Side-chain changes in a minibinder against bacterial dihydrofolate reductase

The target is a bacterial dihydrofolate reductase, the enzyme that reduces dihydrofolate to tetrahydrofolate. The site combines hydrophobic side chains, several charged residues and loops with exposed backbone. All structures and effects on binding described here come from computation, and none has been measured.

Target sequence: MKTSIVGFAKNMVIGKNQDMPWGHGLKDDLRHFKELTTGQAIIMGSKTYESLGRPLPNRQNIVISRTPSVIEGVTVVDSLDKAYAAVEPGRETFVIGGGQIYKLAMDTIDRIIATEVEGEYGGDVFFPPIDPSVWREVSREHHDADERNTHAFDFVTYERI

Starting binder sequence: MSSSDPPSARAILANLVLIDEDGKEEFGVEFSDEDKDKIWDLFREAGGKKSIYQAQVEYVKSQ

Backbone model:
């Protein structure tokens, strides 16, 4: 199973000034990401890994980079196809971005797990259109803003038709 | 920096997960919400010259 896991607002924005457009106050979204990816594989671009500075613990970290490198605890490959091939048996695959990695993965993933944040925000990075002739919404779980979440959002799953 | 290559919200969320997991596992401390905000500010103020992990190391040393 190959999944792009993504958060976006109603205007499809996924990034603003190298930050989340809606801020950091969605604690249940953070928990959701942790629970889905723990024990699995995550695929990221080199700029995403550079911002981390070490592998996320308790999951296989795979970085797509044009530059050969050896990083302890990280599988470094130079293409998405090689990233998929590097996933250890028994692990699901989660593409976590950035924006160019999401675009690259759109033709190869089986599923989109989206956190759809209420509202429209300014930003400079966008998720590709989720074409309803290609993708079917199979579930939607609404969450109101509350003490744990500064904004309302939905957890939505799309599957390729 | 090209707008075609900036990090996404999930990439940024991964930084926040790292702060959450590193407190206990890497540093043996529990970061409060205030600690996490200060770590994030150090990371942002570095303007790409530090990773979130390096910002955490710097923060812990300053305590």

The 63-residue binder has an N-terminal loop and three helices. Helix 1 lies against target Met20, Leu30, Phe33 and Leu56, and binder Arg10 forms a salt bridge with target Asp29. Each variant changes the binder and is compared with the parent, the best design up to that point.

The first variant, L13F+V17G+F43S, alters binder residues that touch target Met20 and Leu30 (Leu13), Leu30 (Val17) and Ser51 (Phe43). Predicted affinity falls. Phe13 additionally reaches target His24, but Gly17 and Ser43 make no lasting contact. Lost hydrophobic surface may be responsible, as may glycine's tendency to loosen a helix.

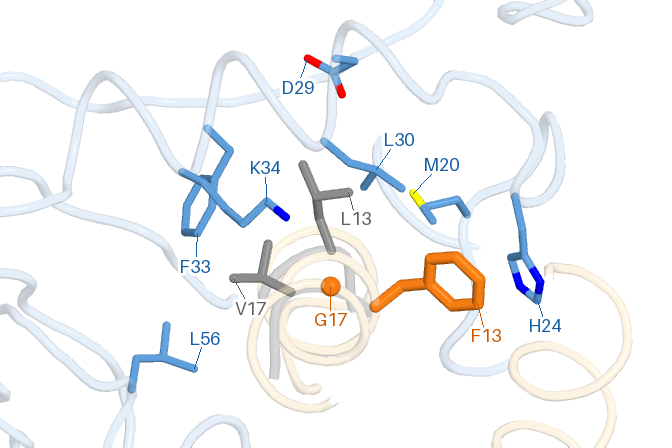
L13F and V17G near target Met20, His24 and Leu30, with old side chains in gray, new ones in orange and target residues in blue. Dashes in these pictures mark polar contacts in a single prediction; the text follows the consensus of the predictions, so the two can differ.

S8D replaces a loop serine that hydrogen-bonds to the backbone of target Ile96. Predicted affinity is essentially unchanged. Asp8 instead bonds to target Tyr102 and, through its backbone, Thr48, apparently an even exchange. The parent stays.

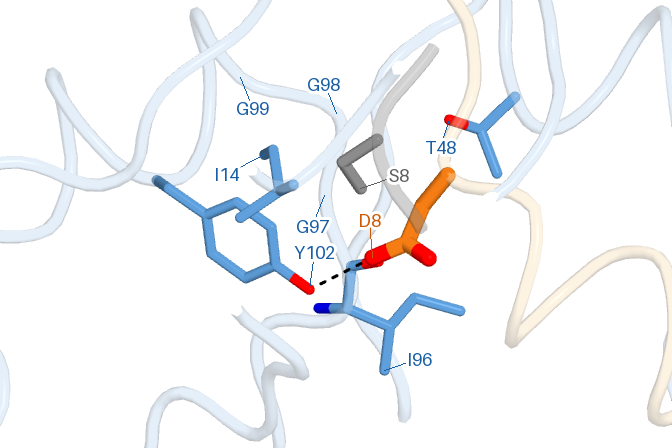
S8D among target Thr48, Ile96 and Tyr102.

In A11G+E26Y+S51I+Y53Q, binder Ala11 and Ser51 only graze the target, whereas Glu26 forms a salt bridge with target Arg54 and Tyr53 rests against Gly53 and Arg54. By the model, this variant is far less likely to bind, and it cannot be placed reliably. Removing both partners of Arg54 is one possible cause, although no change is tested alone.

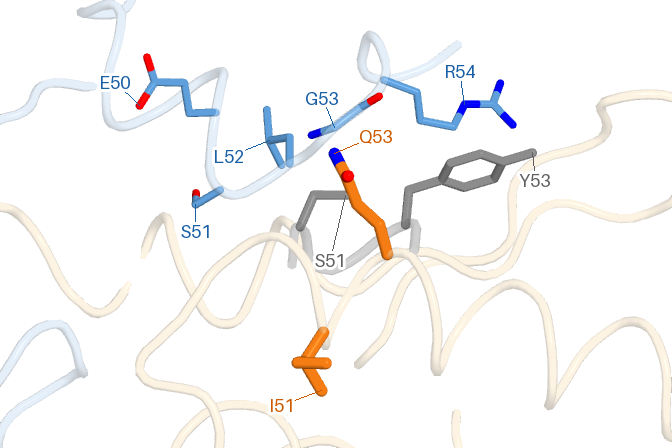
Y53Q and S51I, laid onto the parent's pose, beside target residues Glu50 to Arg54.

M1Q+I12K changes two residues with no stable target contact, at the N terminus and in helix 1. The pair is expected to reduce affinity. Gln1 remains free, while Lys12 bonds to the backbone of target Gln18 and touches Ser51 and Leu52. Partly burying a charge may cost more than these contacts return.

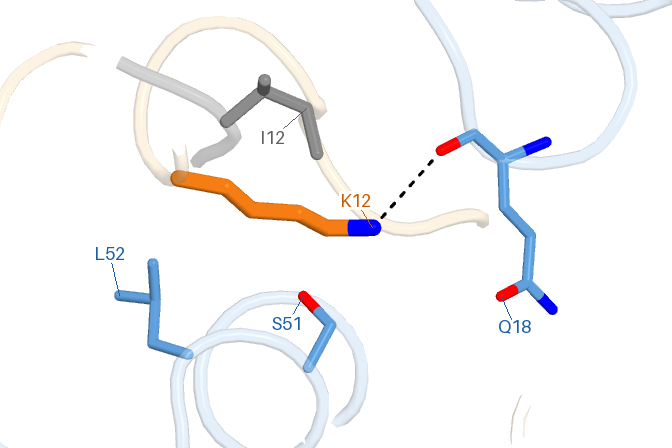
I12K near target Gln18, Ser51 and Leu52, with the parent laid onto the variant's pose.

S8N again replaces the serine bonded to target Ile96. The variant is about as likely to bind as the parent, by the model, and is not kept. Asn8 preserves that bond and adds others to target Thr48 and Tyr102. Position 8 seems to accept small polar residues without rewarding extra hydrogen bonds.

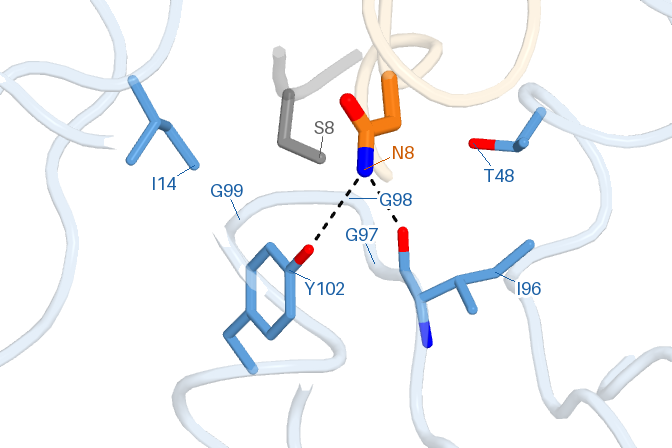
S8N with target Thr48, Ile96 and Tyr102.

L13Y+I19F combines two helix 1 changes, at the leucine touching target Met20 and Leu30 and at an isoleucine with no persistent contact. Predicted affinity rises, and this variant becomes the parent. Tyr13 extends to target His24, Phe19 lies against Arg54, and binder Trp40 gains a hydrogen bond to His24. Either ring could help, since aromatic faces pair well with histidine and arginine.

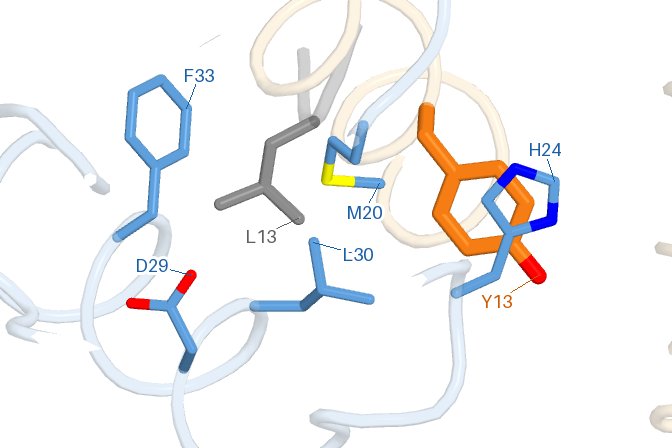
L13Y beside target Met20, His24 and Leu30.

A9L+R44M replaces Ala9, now touching target Asp19, and helix 2 Arg44, which hydrogen-bonds to the backbone of target Asn17 and Gln18. The variant is less likely to bind, by the model. Both new side chains contact target Gln18 and Asp19, but neither can donate a hydrogen bond, which probably suits this polar loop poorly.

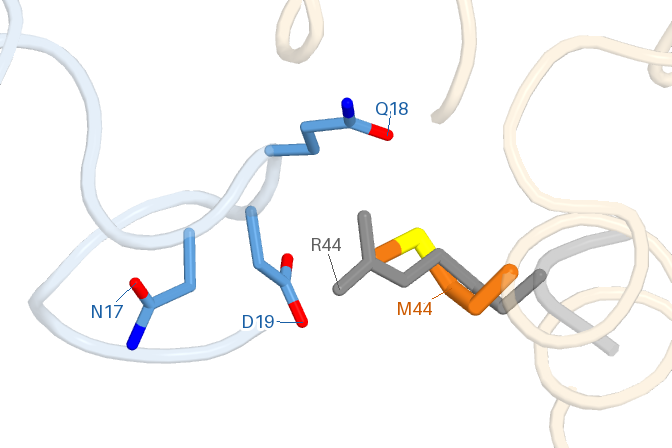
R44M next to target Asn17, Gln18 and Asp19.

P7D+N15R alters the loop proline lying against target Gln18, Lys47 and Thr48 and the helix 1 asparagine touching Leu56. Predicted affinity falls sharply, and no dependable binding geometry emerges. Arginine may be too large and charged for this hydrophobic spot, or the loop may need proline's rigidity.

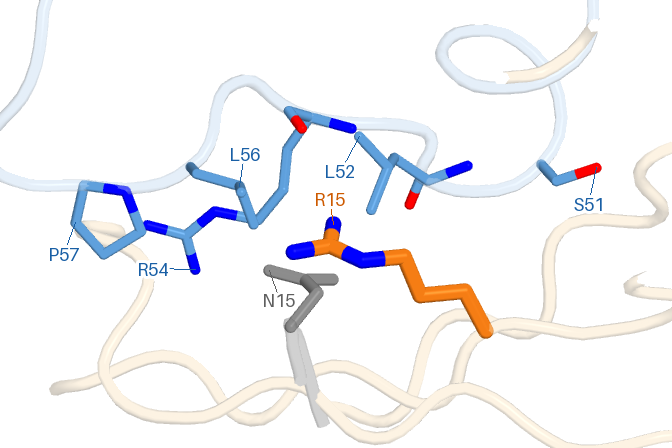
N15R, laid onto the parent's pose, near target Leu52, Arg54 and Leu56.

I12F enlarges a side chain that now touches target Ser51. This single change is expected to reduce affinity greatly. Phe12 also reaches target Gln18, but binder Ser8, Arg10 and Phe19 lose contact with target Gly97, Met20 and Arg54, respectively. Although other contacts form, the ring probably crowds the site and disturbs the seating of helix 1.

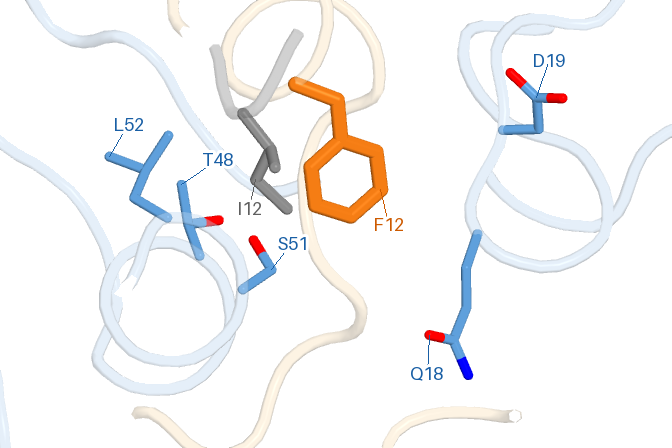
I12F with target Gln18, Ser51 and Leu52.

F43Q+R44L replaces the helix 2 phenylalanine on target Ser51 and the arginine bonded to the backbone of Asn17 and Gln18. Predicted affinity falls. Gln43 has no stable partner, Leu44 merely touches target Gln18, and the salt bridge from binder Glu21 to target Lys34 disappears. With the earlier variants, this suggests that Phe43 and Arg44 are useful, though neither is changed alone.

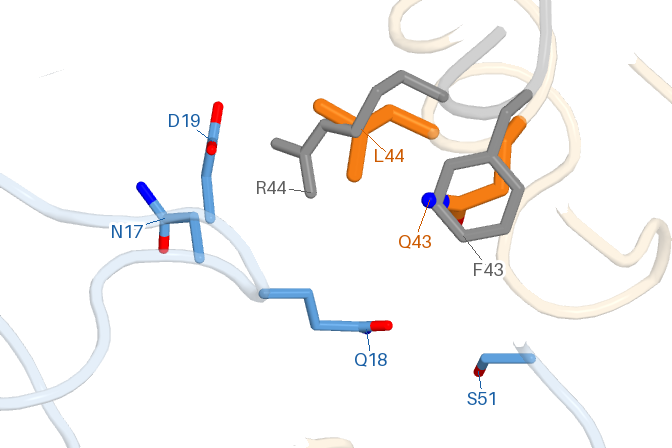
R44L and F43Q near target Asn17, Gln18 and Ser51.

Y13L+Y53W restores leucine where Tyr13 meets target Met20, His24 and Leu30, and enlarges helix 3 Tyr53, which lies on Gly53 and Arg54 and pairs with the Leu52 backbone. By the model, binding becomes less likely. Both new residues keep the same partners, so the contacts do not explain the result.

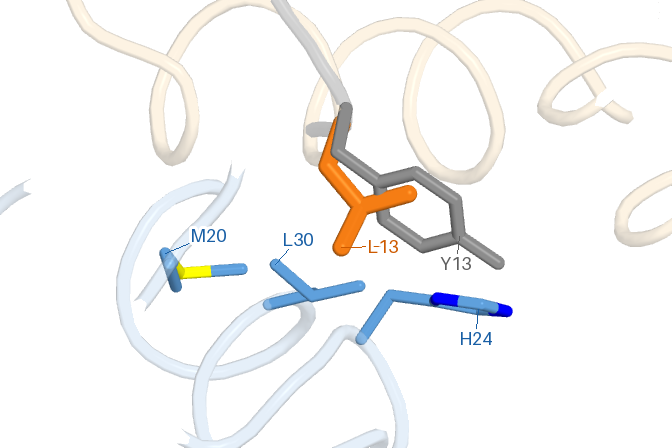
Y13L beside target Met20, His24 and Leu30.

In S4D+S8D+I12V+D37E, binder Ser4 and Asp37 have no lasting contacts, Ser8 engages target Thr48, Ile96 and Gly97, and Ile12 touches Ser51. The combination is expected to enhance affinity and is carried forward. Asp4 brushes target Gln100, Asp8 keeps Thr48 and Gly97, Val12 keeps Ser51, and the longer Glu37 hydrogen-bonds to His24. That bond and the smaller residue at position 12 are plausible contributors, given that S8D alone was neutral earlier.

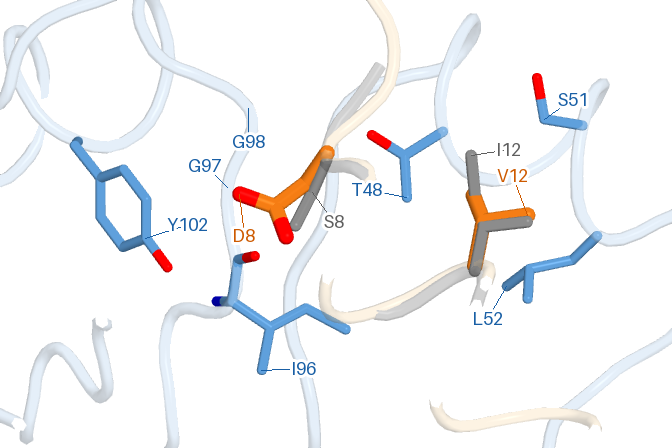
S8D and I12V near target Thr48, Ser51 and Gly97.

D5F+S51A replaces loop residue Asp5, which touches target Gln100 and bonds to its backbone, and binder Ser51, which skims target Glu50 to Gly53. Predicted affinity falls steeply, leaving the binder's position uncertain. Phenylalanine cannot reproduce the aspartate's hydrogen bond, but the serine may also matter by shaping the loop before helix 3.

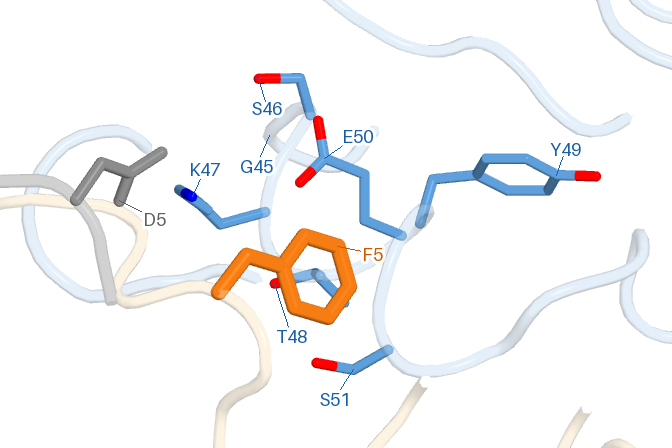
D5F, laid onto the parent's pose, with target residues Gly45 to Ser51.

N15A shortens the asparagine now lying against target Leu52 and Leu56. The variant is more likely to bind, by the model, and becomes the parent. Ala15 makes only light contact with these leucines, while binder Val12 gains target Leu52 and Phe19 gains Leu56. Removing a polar amide probably lets the hydrophobic surfaces settle together, and alanine also favors a helix.

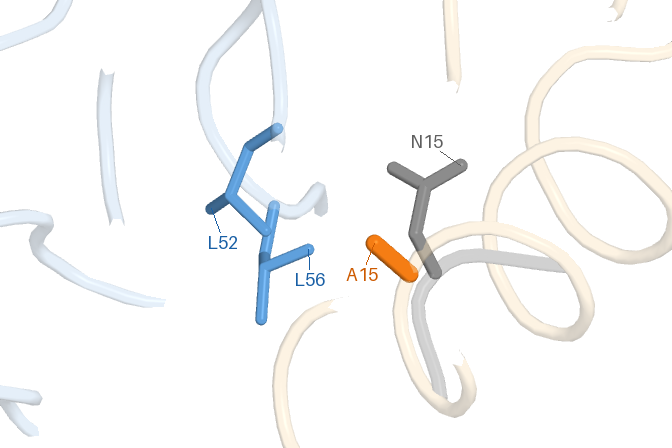
N15A beside target Leu52 and Leu56.

S3P+L18M+K36E changes Ser3 and Lys36, neither in stable contact with the target, and Leu18, which touches target Lys34, Leu56 and Pro57. Predicted affinity rises, and all three changes are kept. Pro3 grazes target Lys47, Glu36 remains free, and Met18 contacts Phe33, Lys34, Leu56 and Arg59. Flexible methionine may fit this patch better, though loop stiffening or altered charge could also contribute.

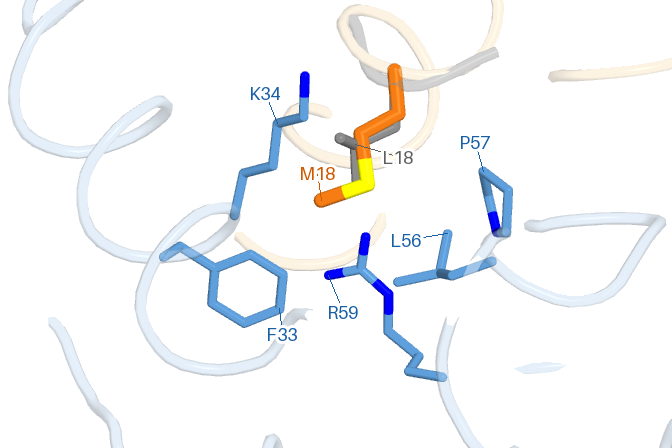
L18M among target Phe33, Lys34, Leu56 and Arg59.

A15K+D22S replaces the alanine near target Leu52 and Leu56 and an aspartate that just reaches Pro57. The pair is expected to reduce affinity substantially. Lys15 touches target Leu52, Ser22 has no steady partner, and the binder shifts, so that its Pro7, Asp8 and Arg10 lose contacts. As with arginine, a long basic side chain probably fits position 15 badly, although both results involve a second change.

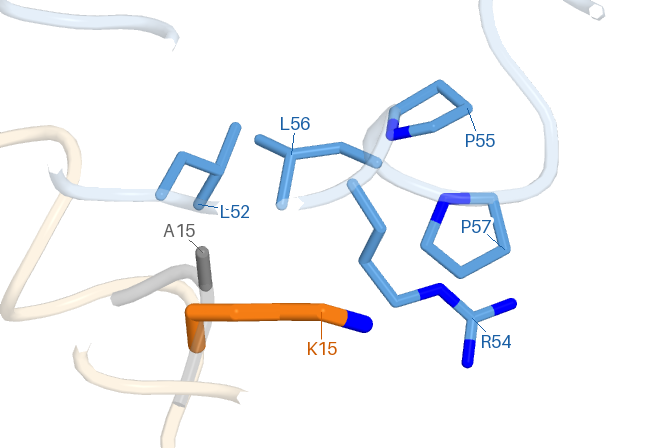
A15K near target Leu52, Arg54 and Leu56.

The best design carries S3P+S4D+S8D+I12V+L13Y+N15A+L18M+I19F+K36E+D37E. Its interface is modelled with confidence, and its predicted affinity is far above that of the starting binder.

Final binder sequence: MSPDDPPDARAVYAALVMFDEDGKEEFGVEFSDEDEEKIWDLFREAGGKKSIYQAQVEYVKSQ

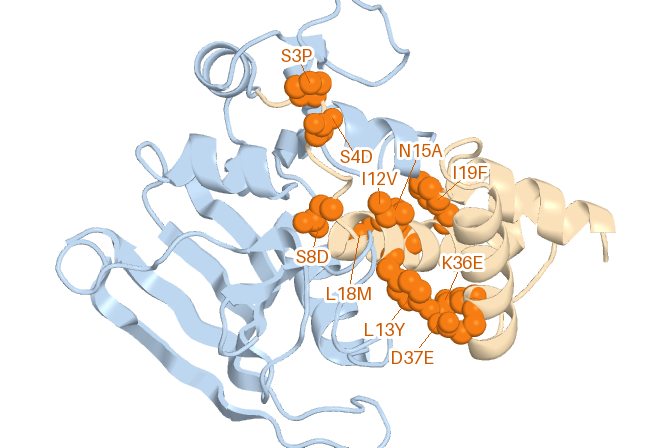
The final complex, with the target in pale blue, the binder in pale orange and side chains that differ from the start as orange spheres.

The predictions favor a closely seated helix 1. Binder Arg10 pairs with target Asp29 in the final design as in the first, although it is never varied. Small side chains suit binder positions 12 and 15, valine and alanine respectively, facing target Ser51, Leu52 and Leu56. Larger ones are favored around them, each supported only in combination: Tyr13 against target Met20, His24 and Leu30, Met18 against Phe33 and Leu56, and Phe19 against Arg54 and Leu56.

Around this core, the favored design keeps binder Asp5 and Arg44 bonded to target backbone, Pro7 and a small polar residue at position 8 in the loop, Glu37 and Trp40 at target His24, Phe43 at target Ser51, and Glu26 and Tyr53 at target Arg54. The predictions argue most directly against a bulky ring at binder position 12. With less certainty, they also disfavor long basic residues at 12 or 15, small or polar replacements for Phe43, and hydrophobic replacements for Asp5 or Arg44.